The target is a bacterial DUF4280 domain-containing protein: MGSFILQFGCTILCPHGGVTNVVTTNSRVRVSGSFALLATDTYTITGCPFTTPAGSHPCVTIQWQNEAKRVKVSGNPVLLQTSIGLCKAADGVVQGTALITGVQTRVRGM

The starting design is a 77-residue minibinder: GFKVPENFVLDIEILDENGNVVARMTTDKGVLIPEKIDSKKVKIDDYEIEYDEEDNVLILRFKDTGEVIFQIEGEDQ

The predicted pose of the binder on its target:
């Protein structure tokens, strides 16, 4: 049983409410009208308000895990709703996992 | 089957609005192969495959609604 493939236009948030912007490289495969997202695309978080006692420490990027094993576009795995997005601050510290919503419901992969 | 670049690996299920699997699409040596779901009803016959020669695009859509389910652009024209 597969999981739904993430598409451009779905919502990806850090645990603190920062919004993810994607620079997509896939121009070949669309699922439900939108391009499938690749693990190798650039995921940048803006507006994360997270702080520590030392000051502002926002999530800025996402490192993906558990991407598709059997769906690749030009050698790059697609992301699934079950993929794990590690949200990182600029110093590389993982500060939680991404929250994913608005995923299309027509195409599953594994 | 439809020819795709050999570096494409596709193993996907296509669902209708009710969540039923109506097709499976896989690649084998650069060829996209639709696996039709053989059933008592015409679920496999509920969709159509269109080749747009102008844009070199293969489009899978439902016949009844025209909704595009899956679309893949071929290599250089």
């Amino acid at each position: 049983m597969g999981s739904f493939i993430l598409q451009f236009g779905c919502t990806i948030l850090c645990p603190h409410g920062g919004v993810t912007n994607v620079v997509t490289t896939n121009s070949r495969v669309r699922v439900s009208g939108s391009f499938a997202l690749l693990a190798t695309d650039t995921y940048t978080i803006t507006g994360c308000p997270f702080t520590t006692p030392a000051g502002s420490h926002p999530c800025v990027t996402i490192q993906w895990q558990n991407e598709a094993k059997r769906v690749k576009v030009s050698g790059n795995p697609v992301l699934l709703q079950t993929s794990i997005g590690l949200c990182k601050a600029a110093d590389g510290v993982v500060q939680g996992t991404a929250l994913i919503t608005g995923v299309q419901t027509r195409v599953r992969g594994m | 089957g439809f020819k795709v670049p050999e570096n494409f690996v596709l193993d996907i299920e296509i669902l209708d609005e009710n969540g039923n699997v109506v097709a499976r699409m896989t690649t084998d040596k650069g060829v996209l192969i639709p696996e039709k779901i053989d059933s008592k009803k015409v679920k496999i016959d509920d969709y159509e495959i269109e080749y747009d020669e102008e844009d070199n695009v293969l489009i899978l859509r439902f016949k009844d609604t025209g909704e595009v389910i899956f679309q893949i652009e071929g290599e250089d024209q």

The site combines a short target strand (V29, R30, V31) with loops around R28, R70 to G75, and R106 to R108. It is rich in arginines and valines. Binder strand 1 forms backbone hydrogen bonds with the target's R70, R106 and R108, while strand 6 does so with R28, R30 and S32.

All structures and effects here are computed, and none has been confirmed by experiment. Each trial mutates the parent, the best design so far.

## Trial 1: Positions 21, 67 and 71

What does V21L+E67M+Q71H do?

Result: The predicted effect is strongly negative, and no reliable pose emerges. Methionine cannot keep E67's salt bridge to target R106. Q71 lay against target R30, while V21 only grazed R108. The mutations' separate effects are unknown.

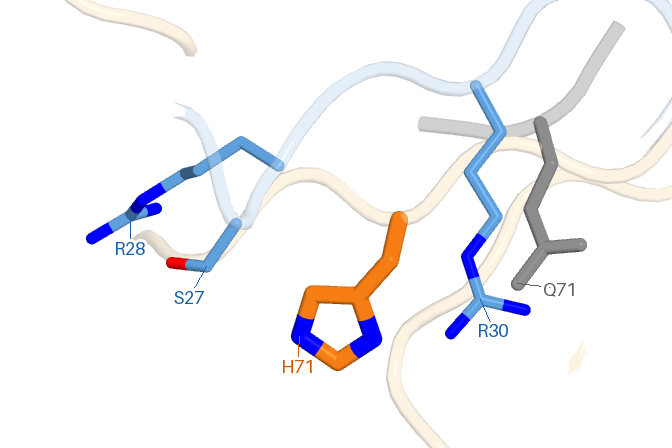
Q71H overlaid on the parent's pose near target S27, R28 and R30, with the old side chain gray, the new one orange and target residues blue. Only one of the repeated predictions is pictured each time, with dashes for its possible hydrogen bonds; the text counts only contacts that most of the models share.

## Trial 2: Positions 8, 14 and 69

How does F8E+I14R+I69V fare?

Result: It comes out far behind in the prediction, with no trustworthy pose. F8 rested on target R28, V73 and S74, I14 brushed R106 and V107, and I69 leaned on R106. Turning two hydrophobic residues into charged ones may be the problem.

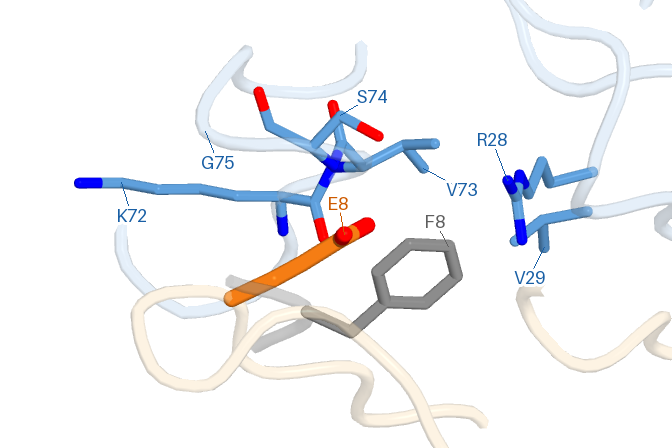
F8E overlaid on the parent's pose, with target R28, V29 and K72 to G75.

## Trial 3: Positions 62 and 70

What happens with F62W+F70S?

Result: The calculation strongly disfavors it and cannot place the binder with confidence. Serine gives up the ring that F70 set against target V29, and tryptophan adds bulk at a position that hardly reached R106. Either could disturb the binder's own packing.

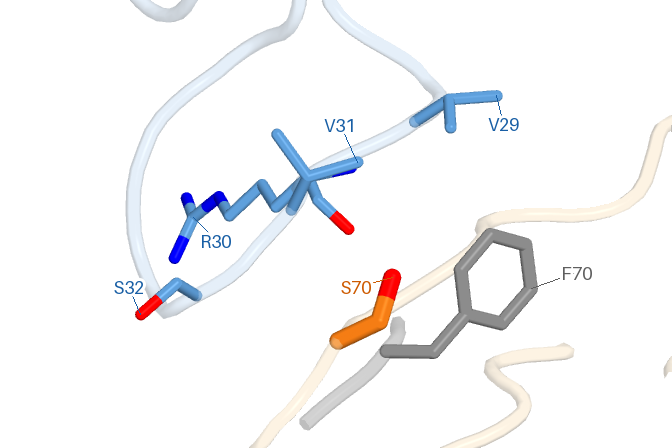
F70S overlaid on the parent's pose, beside target V29 to S32.

## Trial 4: Positions 9 and 10

What about V9Y+L10E?

Result: A large predicted loss, again without a dependable pose. V9 sat against target R70 and K72, hydrogen bonding to K72's backbone, while L10 skimmed R70 and V71. Tyrosine may be too bulky, or glutamate too polar.

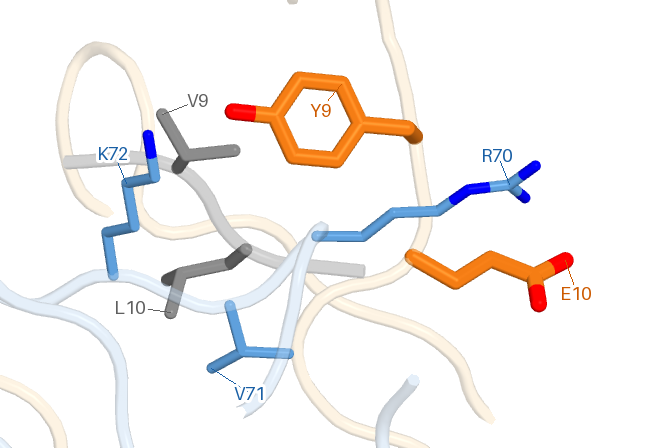
V9Y+L10E overlaid on the parent's pose, beside target R70, V71 and K72.

## Trial 5: Position 73

What does the charge reversal E73K do?

Result: The prediction is essentially unchanged, so the parent stays. Lysine, like glutamate, lies against target R28 and keeps the backbone hydrogen bond to it. Neither interaction requires a particular charge, which probably explains the tolerance.

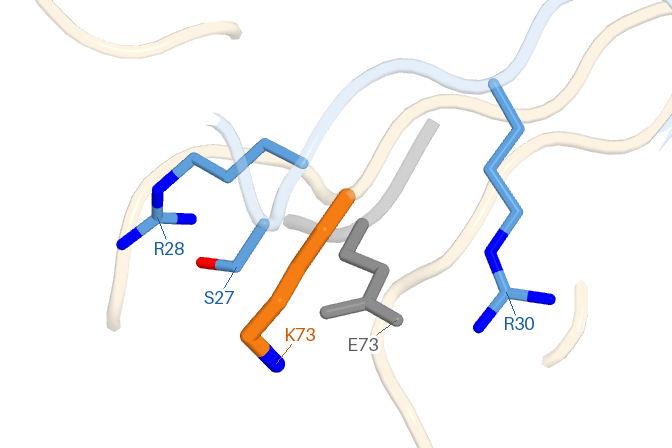
E73K with target S27, R28 and R30.

## Trial 6: Positions 8 and 59

How does F8M+I59S compare?

Result: It is favored by the calculation and becomes the parent. Where F8 touched target R28, V73 and S74, flexible M8 settles against R28 and V29. Binder P5 now reaches R28 too, while F70 leaves V29. Position 59 makes no lasting target contact before or after, so methionine is the likelier cause, though it is not tested alone.

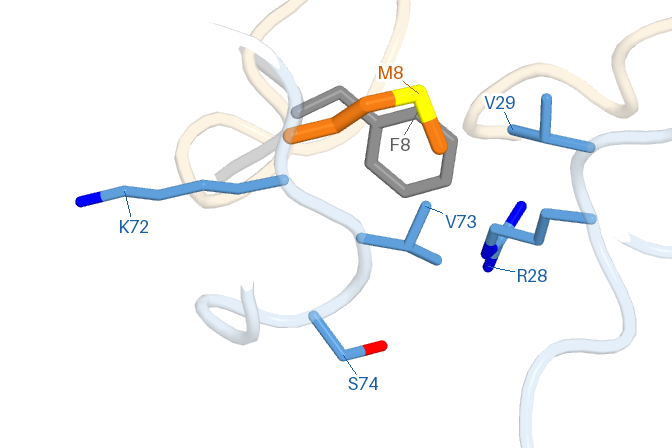
F8M with target R28, V29, K72, V73 and S74.

## Trial 7: Position 12

What follows from I12L?

Result: The predicted effect is positive, and L12 is carried forward. Leucine keeps isoleucine's contacts with target V71 and V107, and binder I14 now rests on V107 as well. Moving the side chain's branch one carbon outward seems to suit this hydrophobic patch.

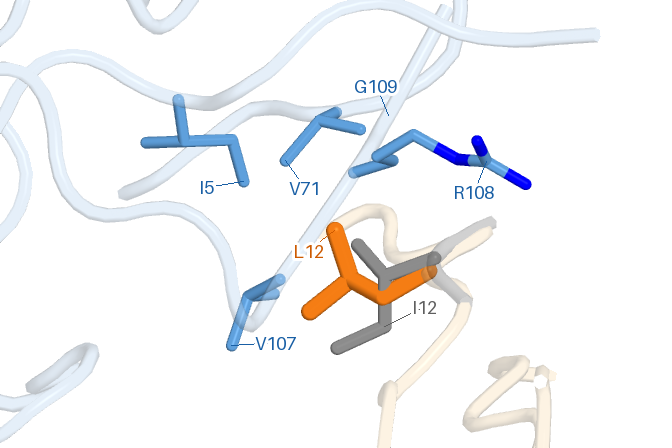
I12L with target I5, V71 and V107 to G109.

## Trial 8: Position 72

What does I72V change?

Result: It comes out ahead in the prediction and joins the parent. Both side chains sit against target V29. Valine, one carbon smaller, may fit more comfortably, but the contacts do not explain the gain.

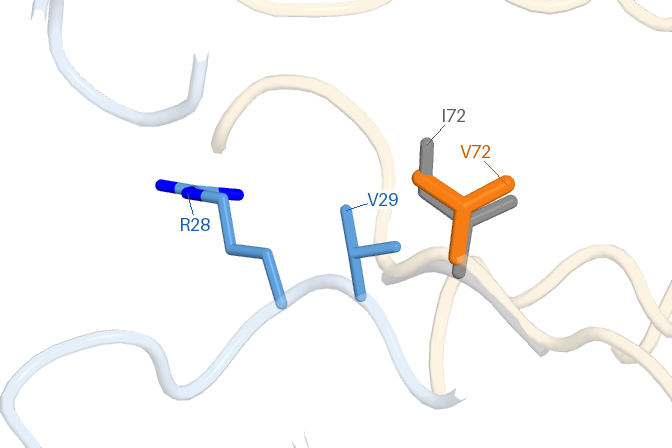
I72V with target R28 and V29.

## Trial 9: Positions 8, 67 and 71

How does M8I+E67N+Q71E do?

Result: This variant is much less likely to bind, by the model. I8 keeps target R28 but misses V29, and N67 loses the R106 salt bridge. E71 merely retains glutamine's contacts with R30. Elsewhere, binder V9 stops nestling against R70 and K72, and L15 loses a hydrogen bond to R106, suggesting a broadly loosened interface.

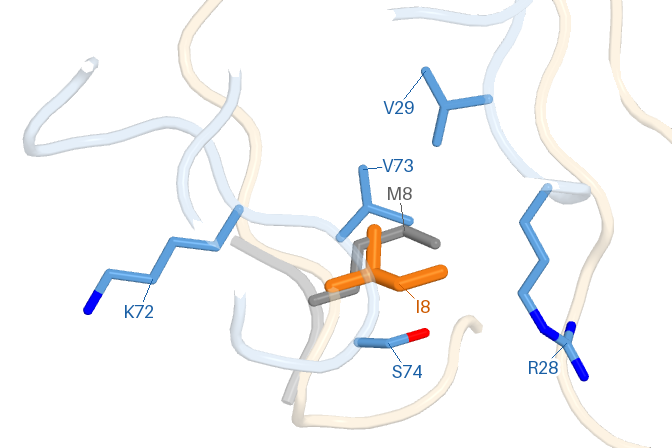
M8I with target R28, V29, K72, V73 and S74.

## Trial 10: Position 14

What is the effect of I14E?

Result: The predicted effect is sharply negative, leaving no credible pose. I14 lay against target V107. Although arginines flank that valine, an acid here probably puts charge where a nonpolar surface is needed.

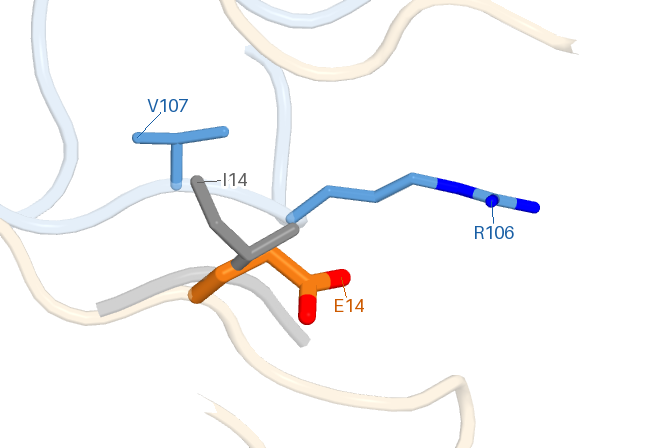
I14E with target R106 and V107.

## Trial 11: Positions 14 and 67

What comes of I14F+E67R?

Result: It falls behind in the prediction. F14 fails to hold target V107, R67 loses the salt bridge to R106, and binder D16 drops a backbone hydrogen bond to R106. A poorly fitting ring and repulsion between arginines are both plausible causes.

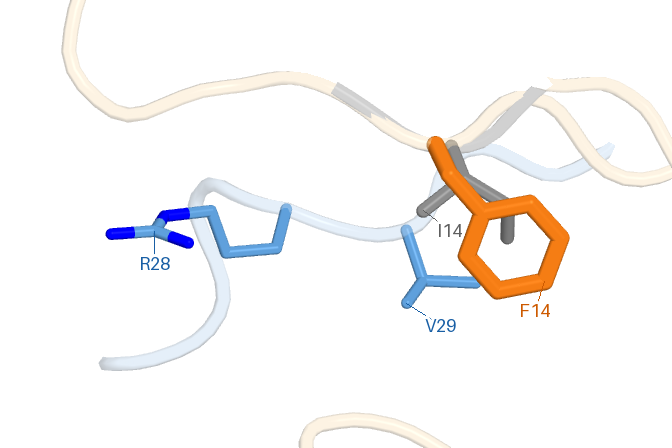
I14F with target R28 and V29, the old binder overlaid on the new pose.

## Trial 12: Positions 9 and 67

Where does V9T+E67Y land?

Result: The calculation disfavors it heavily, and the binder adopts a different pose. T9 abandons target R70 and K72 to hydrogen bond with the backbone of R106 and R108. Y67 trades the R106 salt bridge for a hydrogen bond to S74. These new bonds apparently do not replace the original fit.

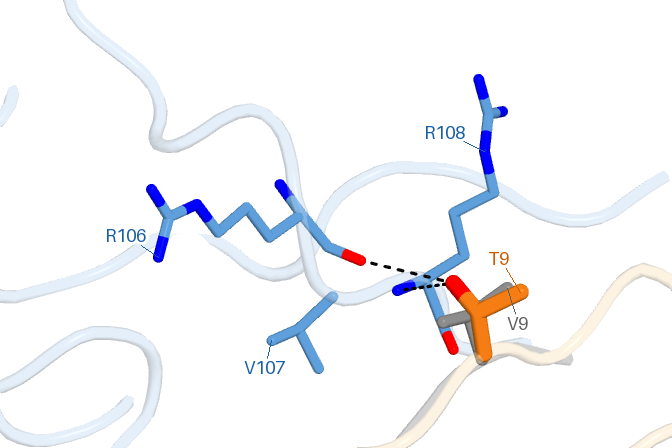
V9T with target R106 to R108, the old binder overlaid on the new pose.

## Trial 13: Positions 7, 71 and 73

What does N7D+Q71E+E73K bring?

Result: A predicted gain, and all three mutations enter the parent. D7 keeps asparagine's contacts with target S74 and G75, and E71 adds a salt bridge to R30. K73 gives up the R28 salt bridge that E73 makes in this parent, but gains a backbone hydrogen bond to R28. Binder D16 loses its bond to R106.

The R30 bridge is an appealing explanation, but it did not form with Q71E in trial 9, and no mutation can take sole credit.

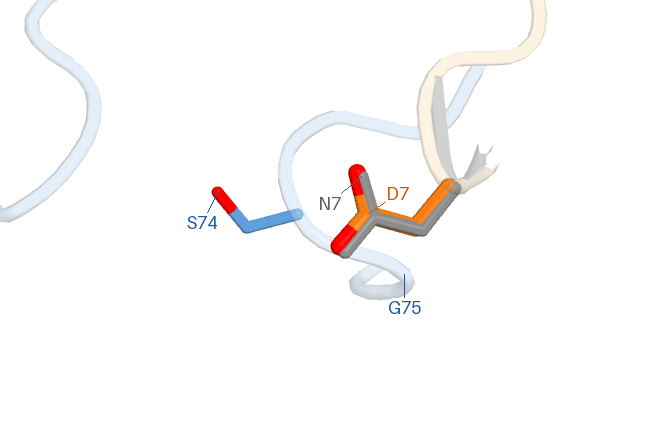
N7D with target S74 and G75.

## Trial 14: Positions 62, 67 and 68

How does F62L+E67F+V68A turn out?

Result: The prediction is about level, and the parent is kept. F67 exchanges the salt bridge with target R106 for packing against S32 and G33. L62 and A68 stay at the fringe of the interface, like their predecessors. The bridge thus looks replaceable, at least in this combination.

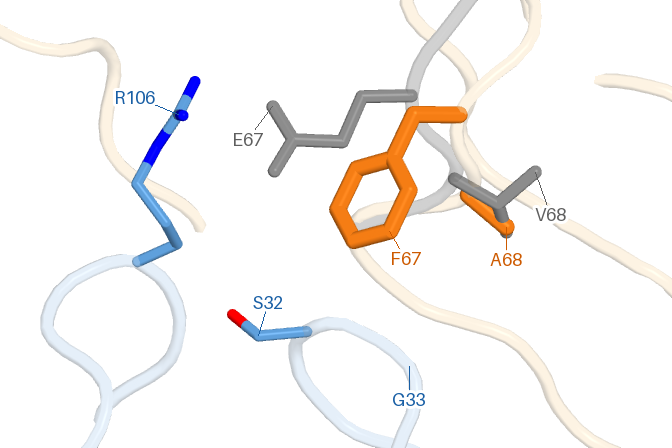
E67F+V68A with target S32, G33 and R106.

## Trial 15: Position 12

What happens with L12A?

Result: The predicted effect is negative. Alanine loses target V71 and only grazes V107, R108 and G109. Binder F70 picks up V29, V31 and V107, while V72 loses V29. This rearrangement seemingly cannot make up for the space leucine filled.

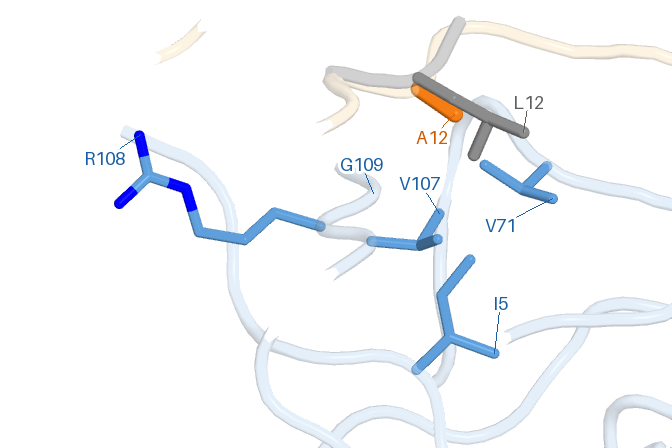
L12A with target I5, V71 and V107 to G109.

## Trial 16: Positions 16 and 67

How does D16M+E67Y fare?

Result: The model finds it far less likely to bind and offers no reliable pose. Both mutations remove acids near target R106, which D16 brushed and E67 bridged. Losing both may matter, although tyrosine could itself be at fault, having also featured in trial 12.

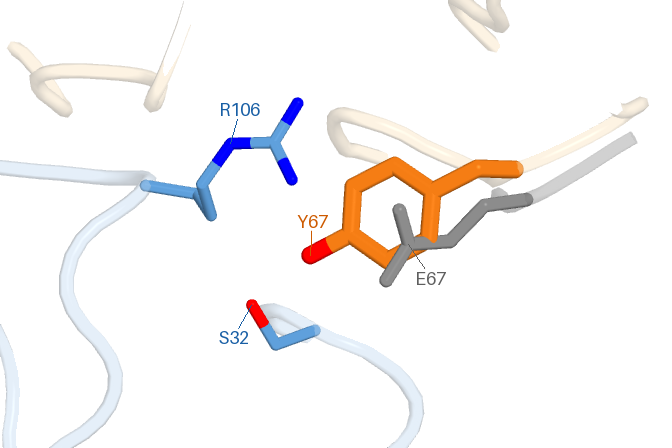
E67Y overlaid on the parent's pose, with target S32 and R106.

## Trial 17: Position 5

What does P5E do?

Result: The calculation sees no real difference, so P5 stays. Glutamate keeps proline's contact with target R28 and adds a salt bridge. Binder D7 gains packing on G75, while K73 loses its extra hydrogen bond to R28. These changes may cancel, and an exposed salt bridge is often worth little.

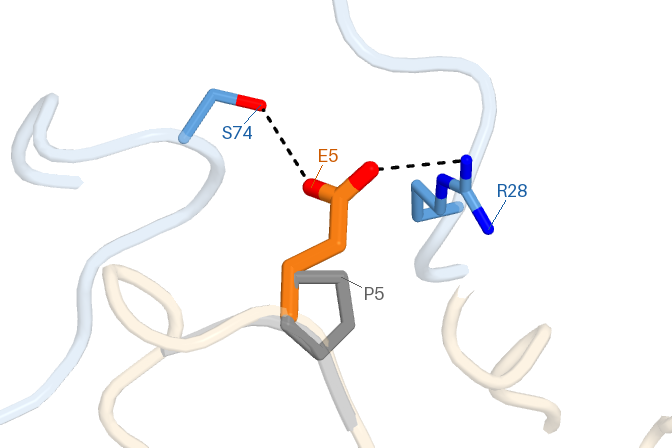
P5E with target R28 and S74.

## Trial 18: Position 8

What is the effect of M8A?

Result: A large predicted loss. Alanine cannot reach target R28 or V29 and only skims K72 and S74. Binder E71 also loses its salt bridge to R30. Methionine's long side chain appears to brace this part of the interface.

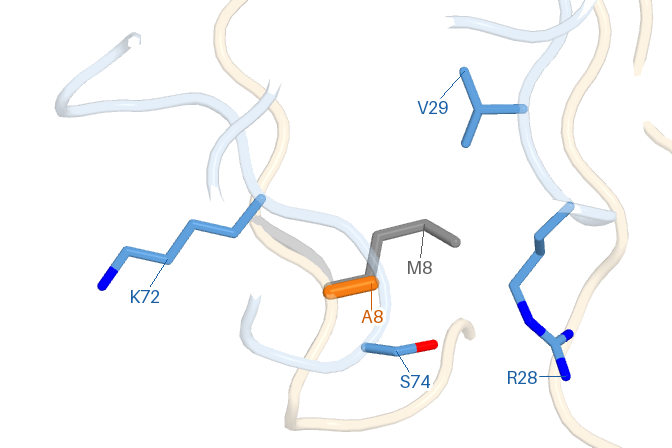
M8A with target R28, V29, K72 and S74.

## Trial 19: Position 62

What does F62D change?

Result: It is disfavored by the calculation. Both residues have only marginal contact with target R106, so the interface offers no explanation. Since leucine was tolerated in trial 14, this strand 5 position may need a hydrophobic residue to support the binder's fold.

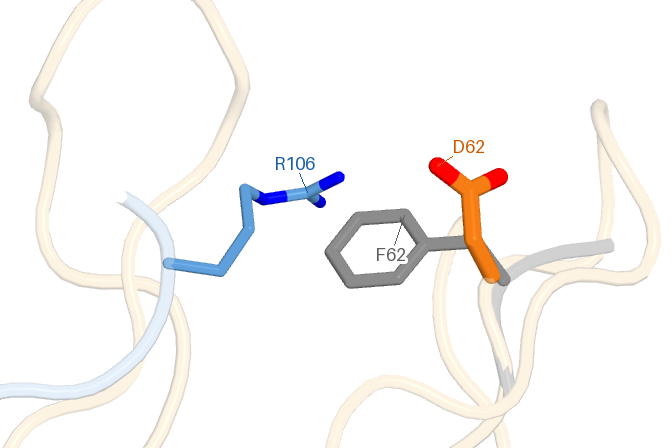
F62D with target R106.

## The final design

The best design comes from trial 13 and carries N7D+F8M+I12L+I59S+Q71E+I72V+E73K. It is far ahead of the start in the prediction, with a confidently modelled interface.

Its sequence is: GFKVPEDMVLDLEILDENGNVVARMTTDKGVLIPEKIDSKKVKIDDYEIEYDEEDNVLSLRFKDTGEVIFEVKGEDQ

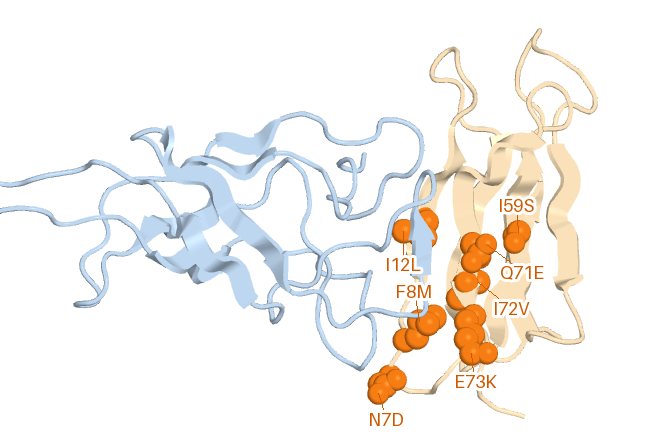
The final complex, with the target pale blue, the binder pale orange and side chains that differ from the start as orange spheres.

## What this target wants

The predictions favor a binder held by backbone hydrogen bonds along strands 1 and 6, with well-sized hydrophobic side chains on the target's valines. The best-supported choices are methionine at binder position 8, against target R28 and V29; leucine at 12, against V71 and V107; isoleucine at 14, against V107; and valine at 72, against V29. Binder V9 and L15 add packing, though V9 was changed only in combinations and L15 never.

Around these, the final design pairs binder acids with target arginines: D11 with R70, E13 with R108, E67 with R106, E71 with R30, and D76 with R28. Not every bridge counts in the calculation. Adding one at position 5 changes little, position 67 can accept phenylalanine in one combination, and position 73 takes either charge.

The predictions argue against shrinking positions 8 or 12 to alanine, and against acids at 14 or 62. Even on this arginine-rich surface, they favor keeping negative charge out of the binder's hydrophobic positions.